Biochemist: The target is a C1q domain-containing protein from Percomorphaceae: MKSATALLLILCLSGALVQAEMASQSDISAELGALRASVEELRLMENRLAAMAFSVALTEAVGPFRVETTIIYPNIITNIGNAYNAHTGFFTAPISGVYFFRFNVMDSWKDSAMGAALYKNNQRVLLNNAWNHWEDNEHVSNGVVLELSQGDVVHMRLPAWYSVTDFGEHHFNIFSGFLLFPM

The starting minibinder is: MSLSPDDRARDALGERLHRQIMRRGQALYRARGRKDLAGPEKEEAFEEVAKESGLSEEELEDLRLKRHARR

In silico complex, binder last:
């Protein structure tokens, strides 16, 4: 009776230890599954972020107007992620992050003010300008790295009395941007 | 269609007045020692040219813009 009782106790304890170990393995397996799902969600989000890029161009001359005017670029070369709106001229940051923007401006009018300004929301970030004395094609370019919050708008404006010149197939005036990394 | 003699004369006037505005505004900008082309000087020149020409600002702007529409 004492030897059989001791054997039963050993078997019960061994069964309890196996059951606790199997429950621990099941808990670890569930945690690995949740981690894999989280990693996959992050990977999908990272892929969406890598698809944030645009390049847009003018098809004709703009200005000069008596008032500062938003430049709307109707020719979409690239608009991955659809963050540039060709009806408003606005790039809207879909997420908070660090972005790069670049533009080129061309004008070929004699005795003209040429250039454009890049705006973040309603604040001018930079202005490129020149006085064009001759009828030669003159180009000015600039670029900037901006930290943006989600929903921030970046766009180009033509200052009052400035002009730019373009012809449909040449894409002399381009505005581009892309996400460097989210923050 | 092709431009009539009256259309060509109007376009030439619009071009001449536009260049007068730009040159006068630029000269004033330089005389003021400004470093930025976005000042009021071209608008001031526009108003002066309208007055000197006997045109309303609307009439001058219409002449100026129509020359661009034909290009």
């Amino acid at each position: 009776m004492k030897s059989a009782t001791a054997l039963l106790l050993i078997l019960c304890l061994s069964g309890a230890l196996v059951q606790a170990e199997m429950a621990s393995q099941s808990d670890i397996s569930a945690e690995l599954g949740a981690l894999r799902a989280s990693v996959e969600e992050l990977r999908l989000m990272e892929n969406r972020l890598a698809a944030m890029a645009f390049s847009v161009a003018l098809t004709e001359a703009v200005g000069p107007f008596r008032v500062e005017t938003t430049i709307i670029y109707p020719n979409i070369i690239t608009n991955i992620g659809n963050a540039y709106n060709a009806h408003t001229g606005f790039f809207t940051a879909p997420i908070s992050g660090v972005y790069f923007f670049r533009f080129n401006v061309m004008d070929s009018w004699k005795d003209s003010a040429m250039g454009a300004a890049l705006y973040k929301n309603n604040q001018r970030v930079l202005l490129n300008n020149a006085w064009n004395h001759w009828e030669d094609n003159e180009h000015v370019s600039n670029g900037v790295v901006l930290e943006l919050s989600q929903g921030d708008v970046v766009h180009m404006r033509l200052p009052a009395w400035y002009s730019v010149t373009d012809f449909g197939e040449h894409h002399f005036n381009i505005f581009s941007g892309f996400l460097l990394f989210p923050m | 269609m092709s431009l009539s003699p009256d259309d060509r004369a109007r376009d030439a006037l619009g071009e001449r007045l536009h260049r007068q505005i730009m040159r006068r505004g630029q000269a004033l900008y330089r005389a003021r020692g400004r470093k930025d082309l976005a000042g009021p000087e071209k608008e001031e020149a526009f108003e002066e040219v309208a007055k000197e020409s006997g045109l309303s600002e609307e009439e001058l702007e219409d002449l100026r813009l129509k020359r661009h529409a034909r290009r």

Structural biologist: Every structure, gain, loss and tie here is computed rather than measured.

Biochemist: Assume the binder takes A38P, K42F and R64I. Is binding predicted to drop?

Structural biologist: No, it's predicted to rise, and this becomes the baseline. In helix 2, K42 touches only the target's W161, whereas F42 also reaches A113 and W131, a nonpolar patch that plausibly suits a ring. Loop residue P38 rests on target Y162, which alanine only grazes. In helix 3, I64 stays on target W161 but gives up arginine's hydrogen bond to the target backbone at P64. No single mutation can take the credit.

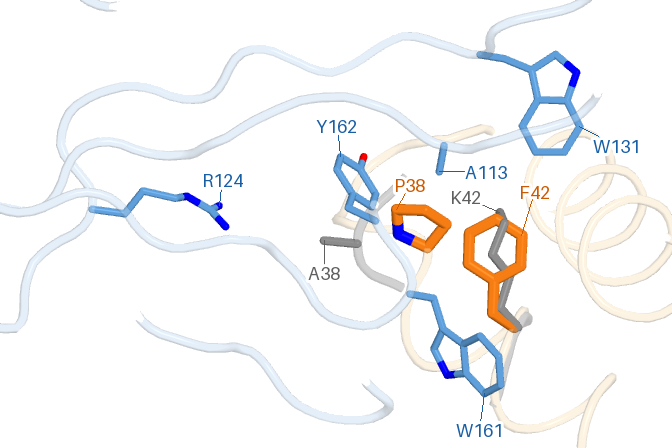
K42F and A38P near target A113, W131, W161 and Y162, with old side chains gray, new ones orange and target residues blue. These views use one predicted model apiece and draw its polar contacts as dashes; a bond that most other predictions lack is treated as absent in the text.

Biochemist: Tell me plainly whether E61M helps or harms predicted binding.

Structural biologist: It helps, and joins the baseline. This helix 3 position loses its salt bridge to target R66, but methionine still lies against that arginine and also reaches target W161. Nonpolar packing seems worth more here than the charge pair.

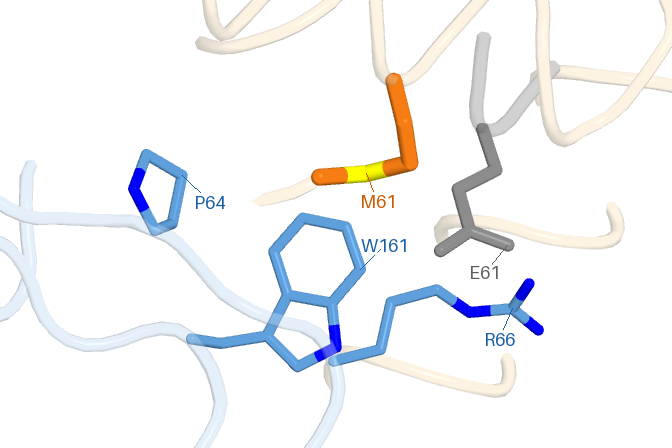
E61M beside target P64, R66 and W161.

Biochemist: Is the I21Y, F42N, H68R variant an improvement or a regression?

Structural biologist: A predicted regression. Y21 in helix 1 keeps isoleucine's contact with target W161, but the small, polar N42 loses target A113 and W131, which may be the cost. In helix 3, R68 trades histidine's packing against target A61 and P64 for polar contacts, including a salt bridge to D107.

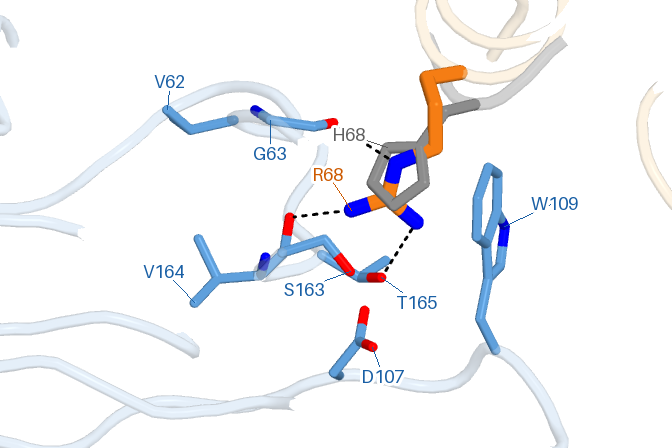
H68R among target G63, D107, W109, V164 and T165.

Biochemist: I'm worried L37M, F42M and R71F might wreck binding. Should I be?

Structural biologist: Yes, binding is predicted to worsen. Loop residue 37 shifts from target L127 and P159 to Y162, and M42 retains only target W161. At the binder's tip, F71 still touches target W109 and F167, but cannot make arginine's hydrogen bonds to S108 or salt bridge to E135. Any of these could contribute.

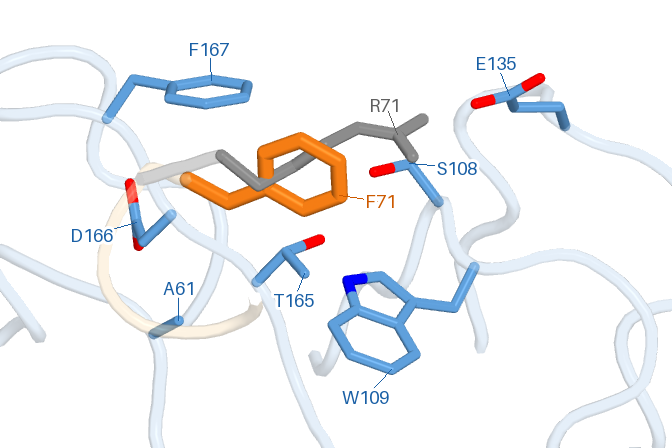
R71F near target S108, W109, E135 and F167.

Biochemist: Do F46Y, R67V and H68L leave binding better or worse than the baseline?

Structural biologist: Worse, by prediction. Y46 in helix 2 keeps target R66 and W161, and V67 in helix 3 keeps target W109. Leucine, however, cannot replace H68's hydrogen bonds to target G63 and W109, a possible reason for the decline.

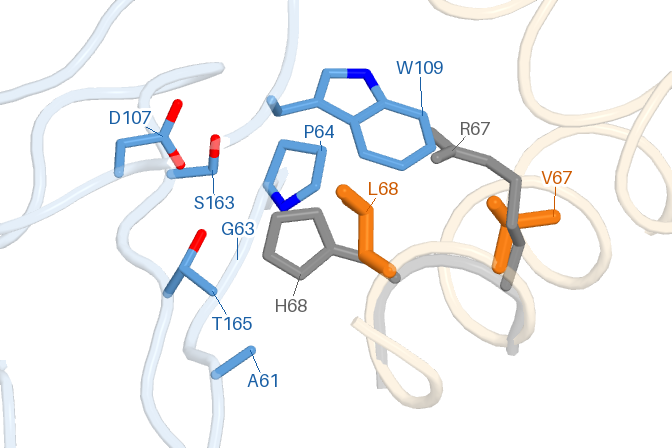
H68L and R67V near target G63, P64 and W109.

Biochemist: Assume I21R, M22L and F46Y are introduced. Is binding predicted to drop?

Structural biologist: Yes, it's predicted to drop sharply. The variant has no reliable placement on the target, so its contacts are unknown. In the baseline, binder I21 and F46 touch target W161, while M22 in helix 1 meets target A113 and W131. A charge or altered shape may disrupt that nonpolar cluster.

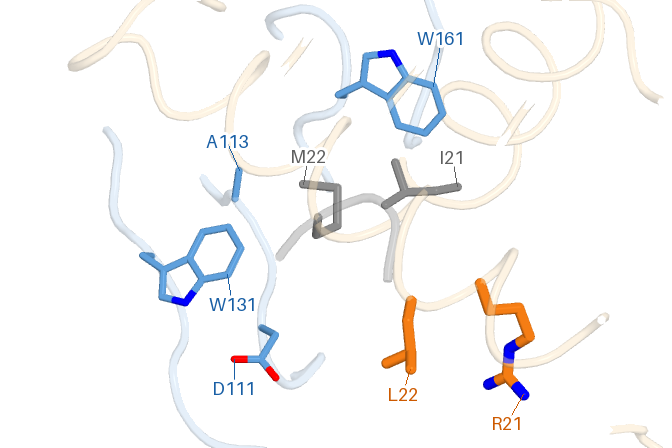
I21R and M22L laid onto the baseline's pose, near target A113, W131 and W161.

Biochemist: Plainly, does H68R alone help or harm?

Structural biologist: Neither, really, in the prediction, so the baseline keeps histidine. Arginine gives up target A61 and P64 and the hydrogen bond to W109, but still bonds to G63 and adds bonds to V164 and T165 and a salt bridge to D107. That apparently even trade points to I21Y, F42N or both as the trouble in the earlier H68R variant.

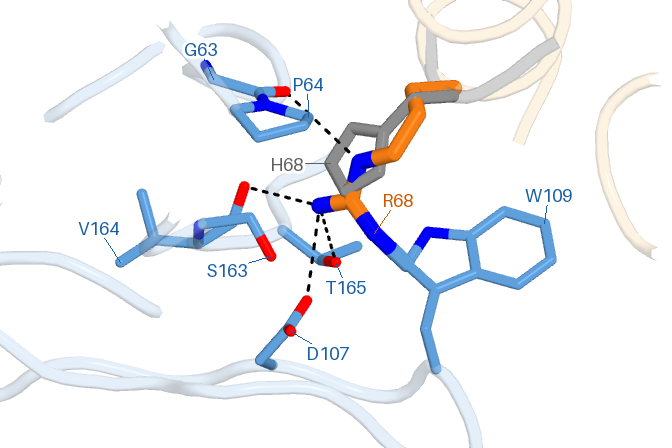
H68R beside target G63, P64, D107, W109 and T165.

Biochemist: Is the M22V, Q26W, P38L variant an improvement or a regression?

Structural biologist: A large predicted regression. The shorter V22 touches target S112 instead of A113 and W131. Further along helix 1, W26 lies against target W131 without glutamine's hydrogen bond, and L38 leaves target Y162 for R124, L127 and P159. Binder F42 also loses target A113, suggesting that the whole patch fits less well.

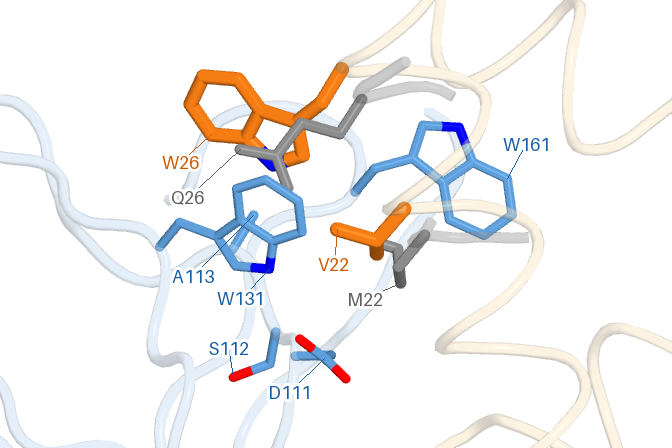
M22V and Q26W near target S112, A113 and W131.

Biochemist: Should I worry about F42V, E43W and M61D?

Structural biologist: Yes, predicted binding is far worse. V42 loses target A113 and W131. Its neighbor W43 lies against target R66 and W161, without glutamate's salt bridge to the first or hydrogen bond to the second. D61 pairs with target R66 but leaves W161, roughly undoing the E61M trade.

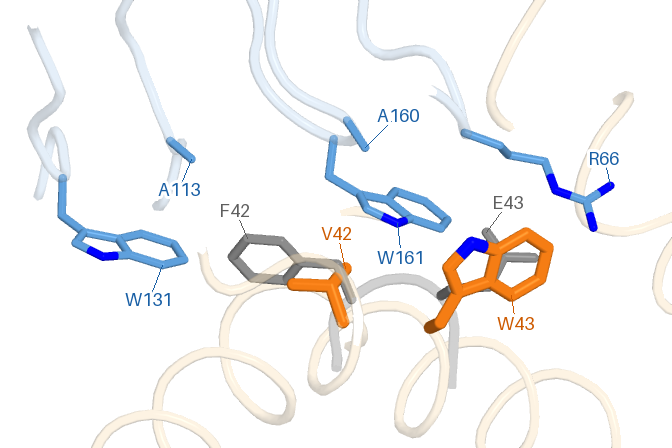
F42V and E43W near target R66, A113, W131 and W161.

Biochemist: Tell me whether M22R, R23S and E57M leave binding better or worse.

Structural biologist: Much worse, as modelled. R22 moves from target A113 and W131 toward residues W109 through S112. In helix 1, S23 loses arginine's salt bridge to target D111, and binder R19 loses its own. In helix 3, M57 cannot pair with target R66 as glutamate does. Both packing and charge matching appear to suffer.

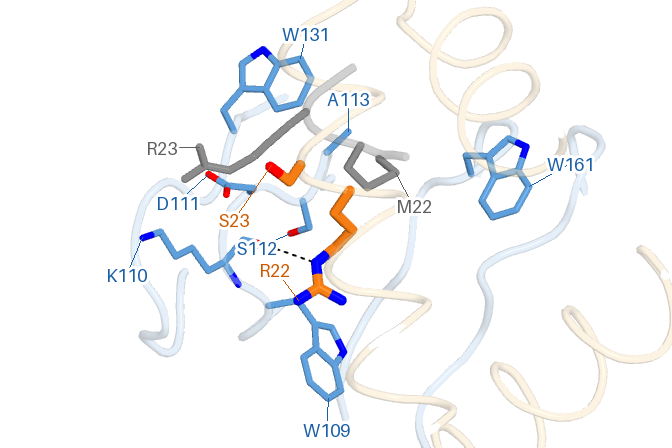
M22R and R23S near target K110, D111, A113 and W131.

Biochemist: Suppose the binder carries A9D, Q26H and R67Y. Is binding predicted to drop?

Structural biologist: No, it's predicted to stay about level, and the baseline stands. Position 9 in helix 1 has no lasting target contact either way. H26 still touches target W131, though without the hydrogen bond, and Y67 still touches target W109. These positions seem fairly tolerant.

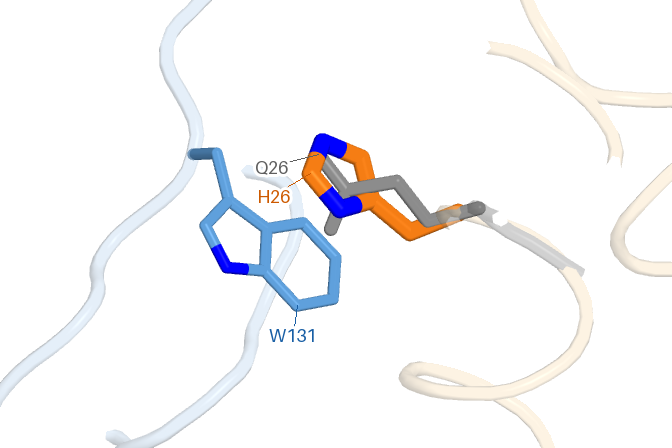
Q26H beside target W131.

Biochemist: Tell me plainly whether F46D, R67E and R71A help or harm.

Structural biologist: They harm predicted binding. D46 stays by target W161 and swaps packing against R66 for a salt bridge, while E67 keeps target W109. A71 also keeps W109 but loses target S108, E135 and F167. The new charge pair apparently cannot make up for what the larger side chains provide.

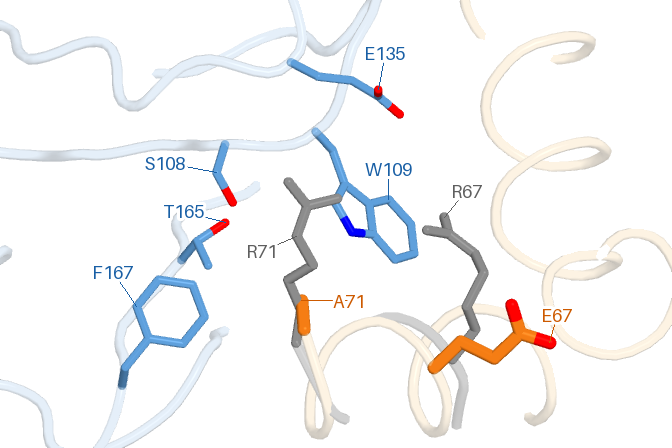
R71A and R67E near target S108, W109, E135 and F167.

Biochemist: Is the M22L, E43F, F46Q variant an improvement or a regression?

Structural biologist: A severe predicted regression, with no trustworthy bound arrangement to inspect. The mutations remove the charge and the ring that face target R66 and W161, and reshape the side chain facing W131. Both variants that defy placement carry M22L, but both also replace binder F46, so the cause stays open.

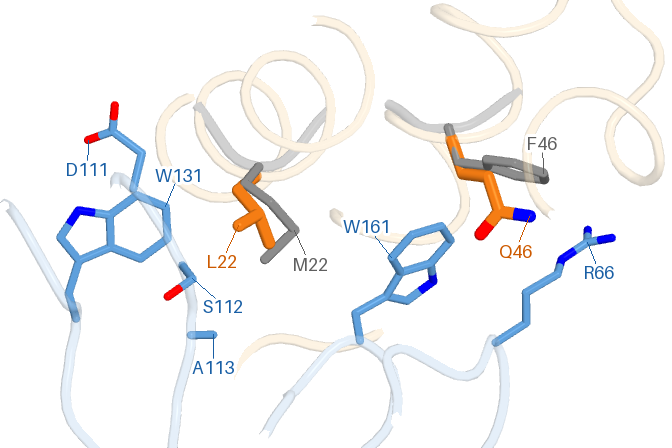
M22L and F46Q laid onto the baseline's pose, near target R66, A113, W131 and W161.

Biochemist: I'm worried Q26I, E47L and R67A might wreck binding. Should I be?

Structural biologist: No, they're predicted to enhance it, and all three enter the baseline. I26 offers target W131 a nonpolar surface in place of a hydrogen bond, which may suit the ring. Position 47 in helix 2 only grazes target R66 before and after. A67 largely withdraws from target W109, while binder H18 and I64 gain contact with it. The contacts don't single out a cause.

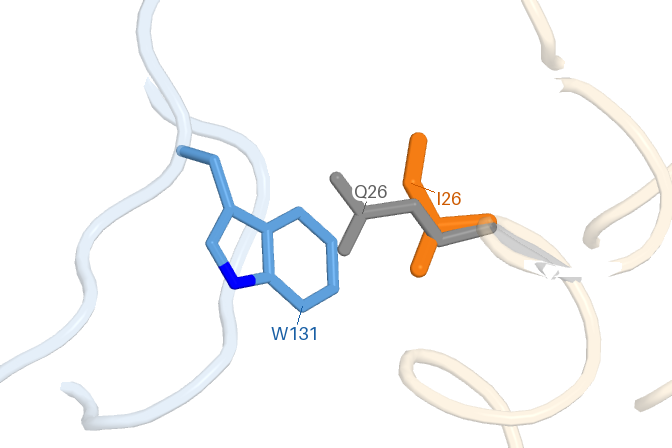
Q26I beside target W131.

Biochemist: Do F46W, H68L and R71V leave binding better or worse than that baseline?

Structural biologist: Far worse, by prediction. The bulkier W46 keeps target R66 and W161. L68 loses the hydrogen bonds that histidine now makes to target G63, V164 and T165. V71 touches only target F167, giving up S108, W109 and the salt bridge to E135. Stripping polar contacts from the binder's end is a plausible explanation.

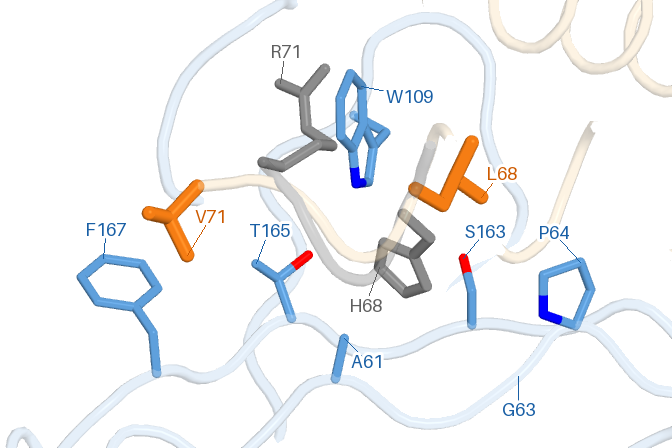
H68L and R71V near target G63, W109, T165 and F167.

Biochemist: Which design ranks best overall?

Structural biologist: The one carrying Q26I, A38P, K42F, E47L, E61M, R64I and R67A. It ranks far above the start, with a confidently predicted interface: MSLSPDDRARDALGERLHRQIMRRGIALYRARGRKDLPGPEFEEAFLEVAKESGLSEEELMDLILKAHARR

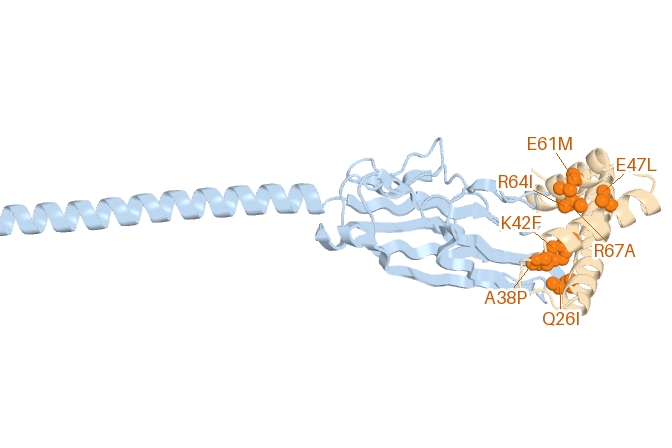
The final complex, with the target pale blue, the binder pale orange and side chains that differ from the start as orange spheres.

Biochemist: What does this target want from a binder?

Structural biologist: The predictions favor nonpolar cover for the target's W131 and W161, supplied by binder I21, M22, I26, F42, F46 and M61, with L37 and P38 packing nearby. Methionine at 61 is the only gain isolated by a single mutation; the other preferences are inferred from combinations.

Around that core, they favor matched charges: binder R19 and R23 against target D111, binder E43 and E57 against target R66, and binder R71 against target E135. Binder position 68 seems to want a hydrogen-bonding side chain, either histidine or arginine, while 9 and 67 look more permissive.

They disfavor variants that replace the binder's M22, F42 or F46, put leucine at 68, or strip away those surrounding salt bridges. Being hydrophobic doesn't appear to be enough: at binder position 42, methionine and valine both miss the target's A113 and W131, which phenylalanine reaches.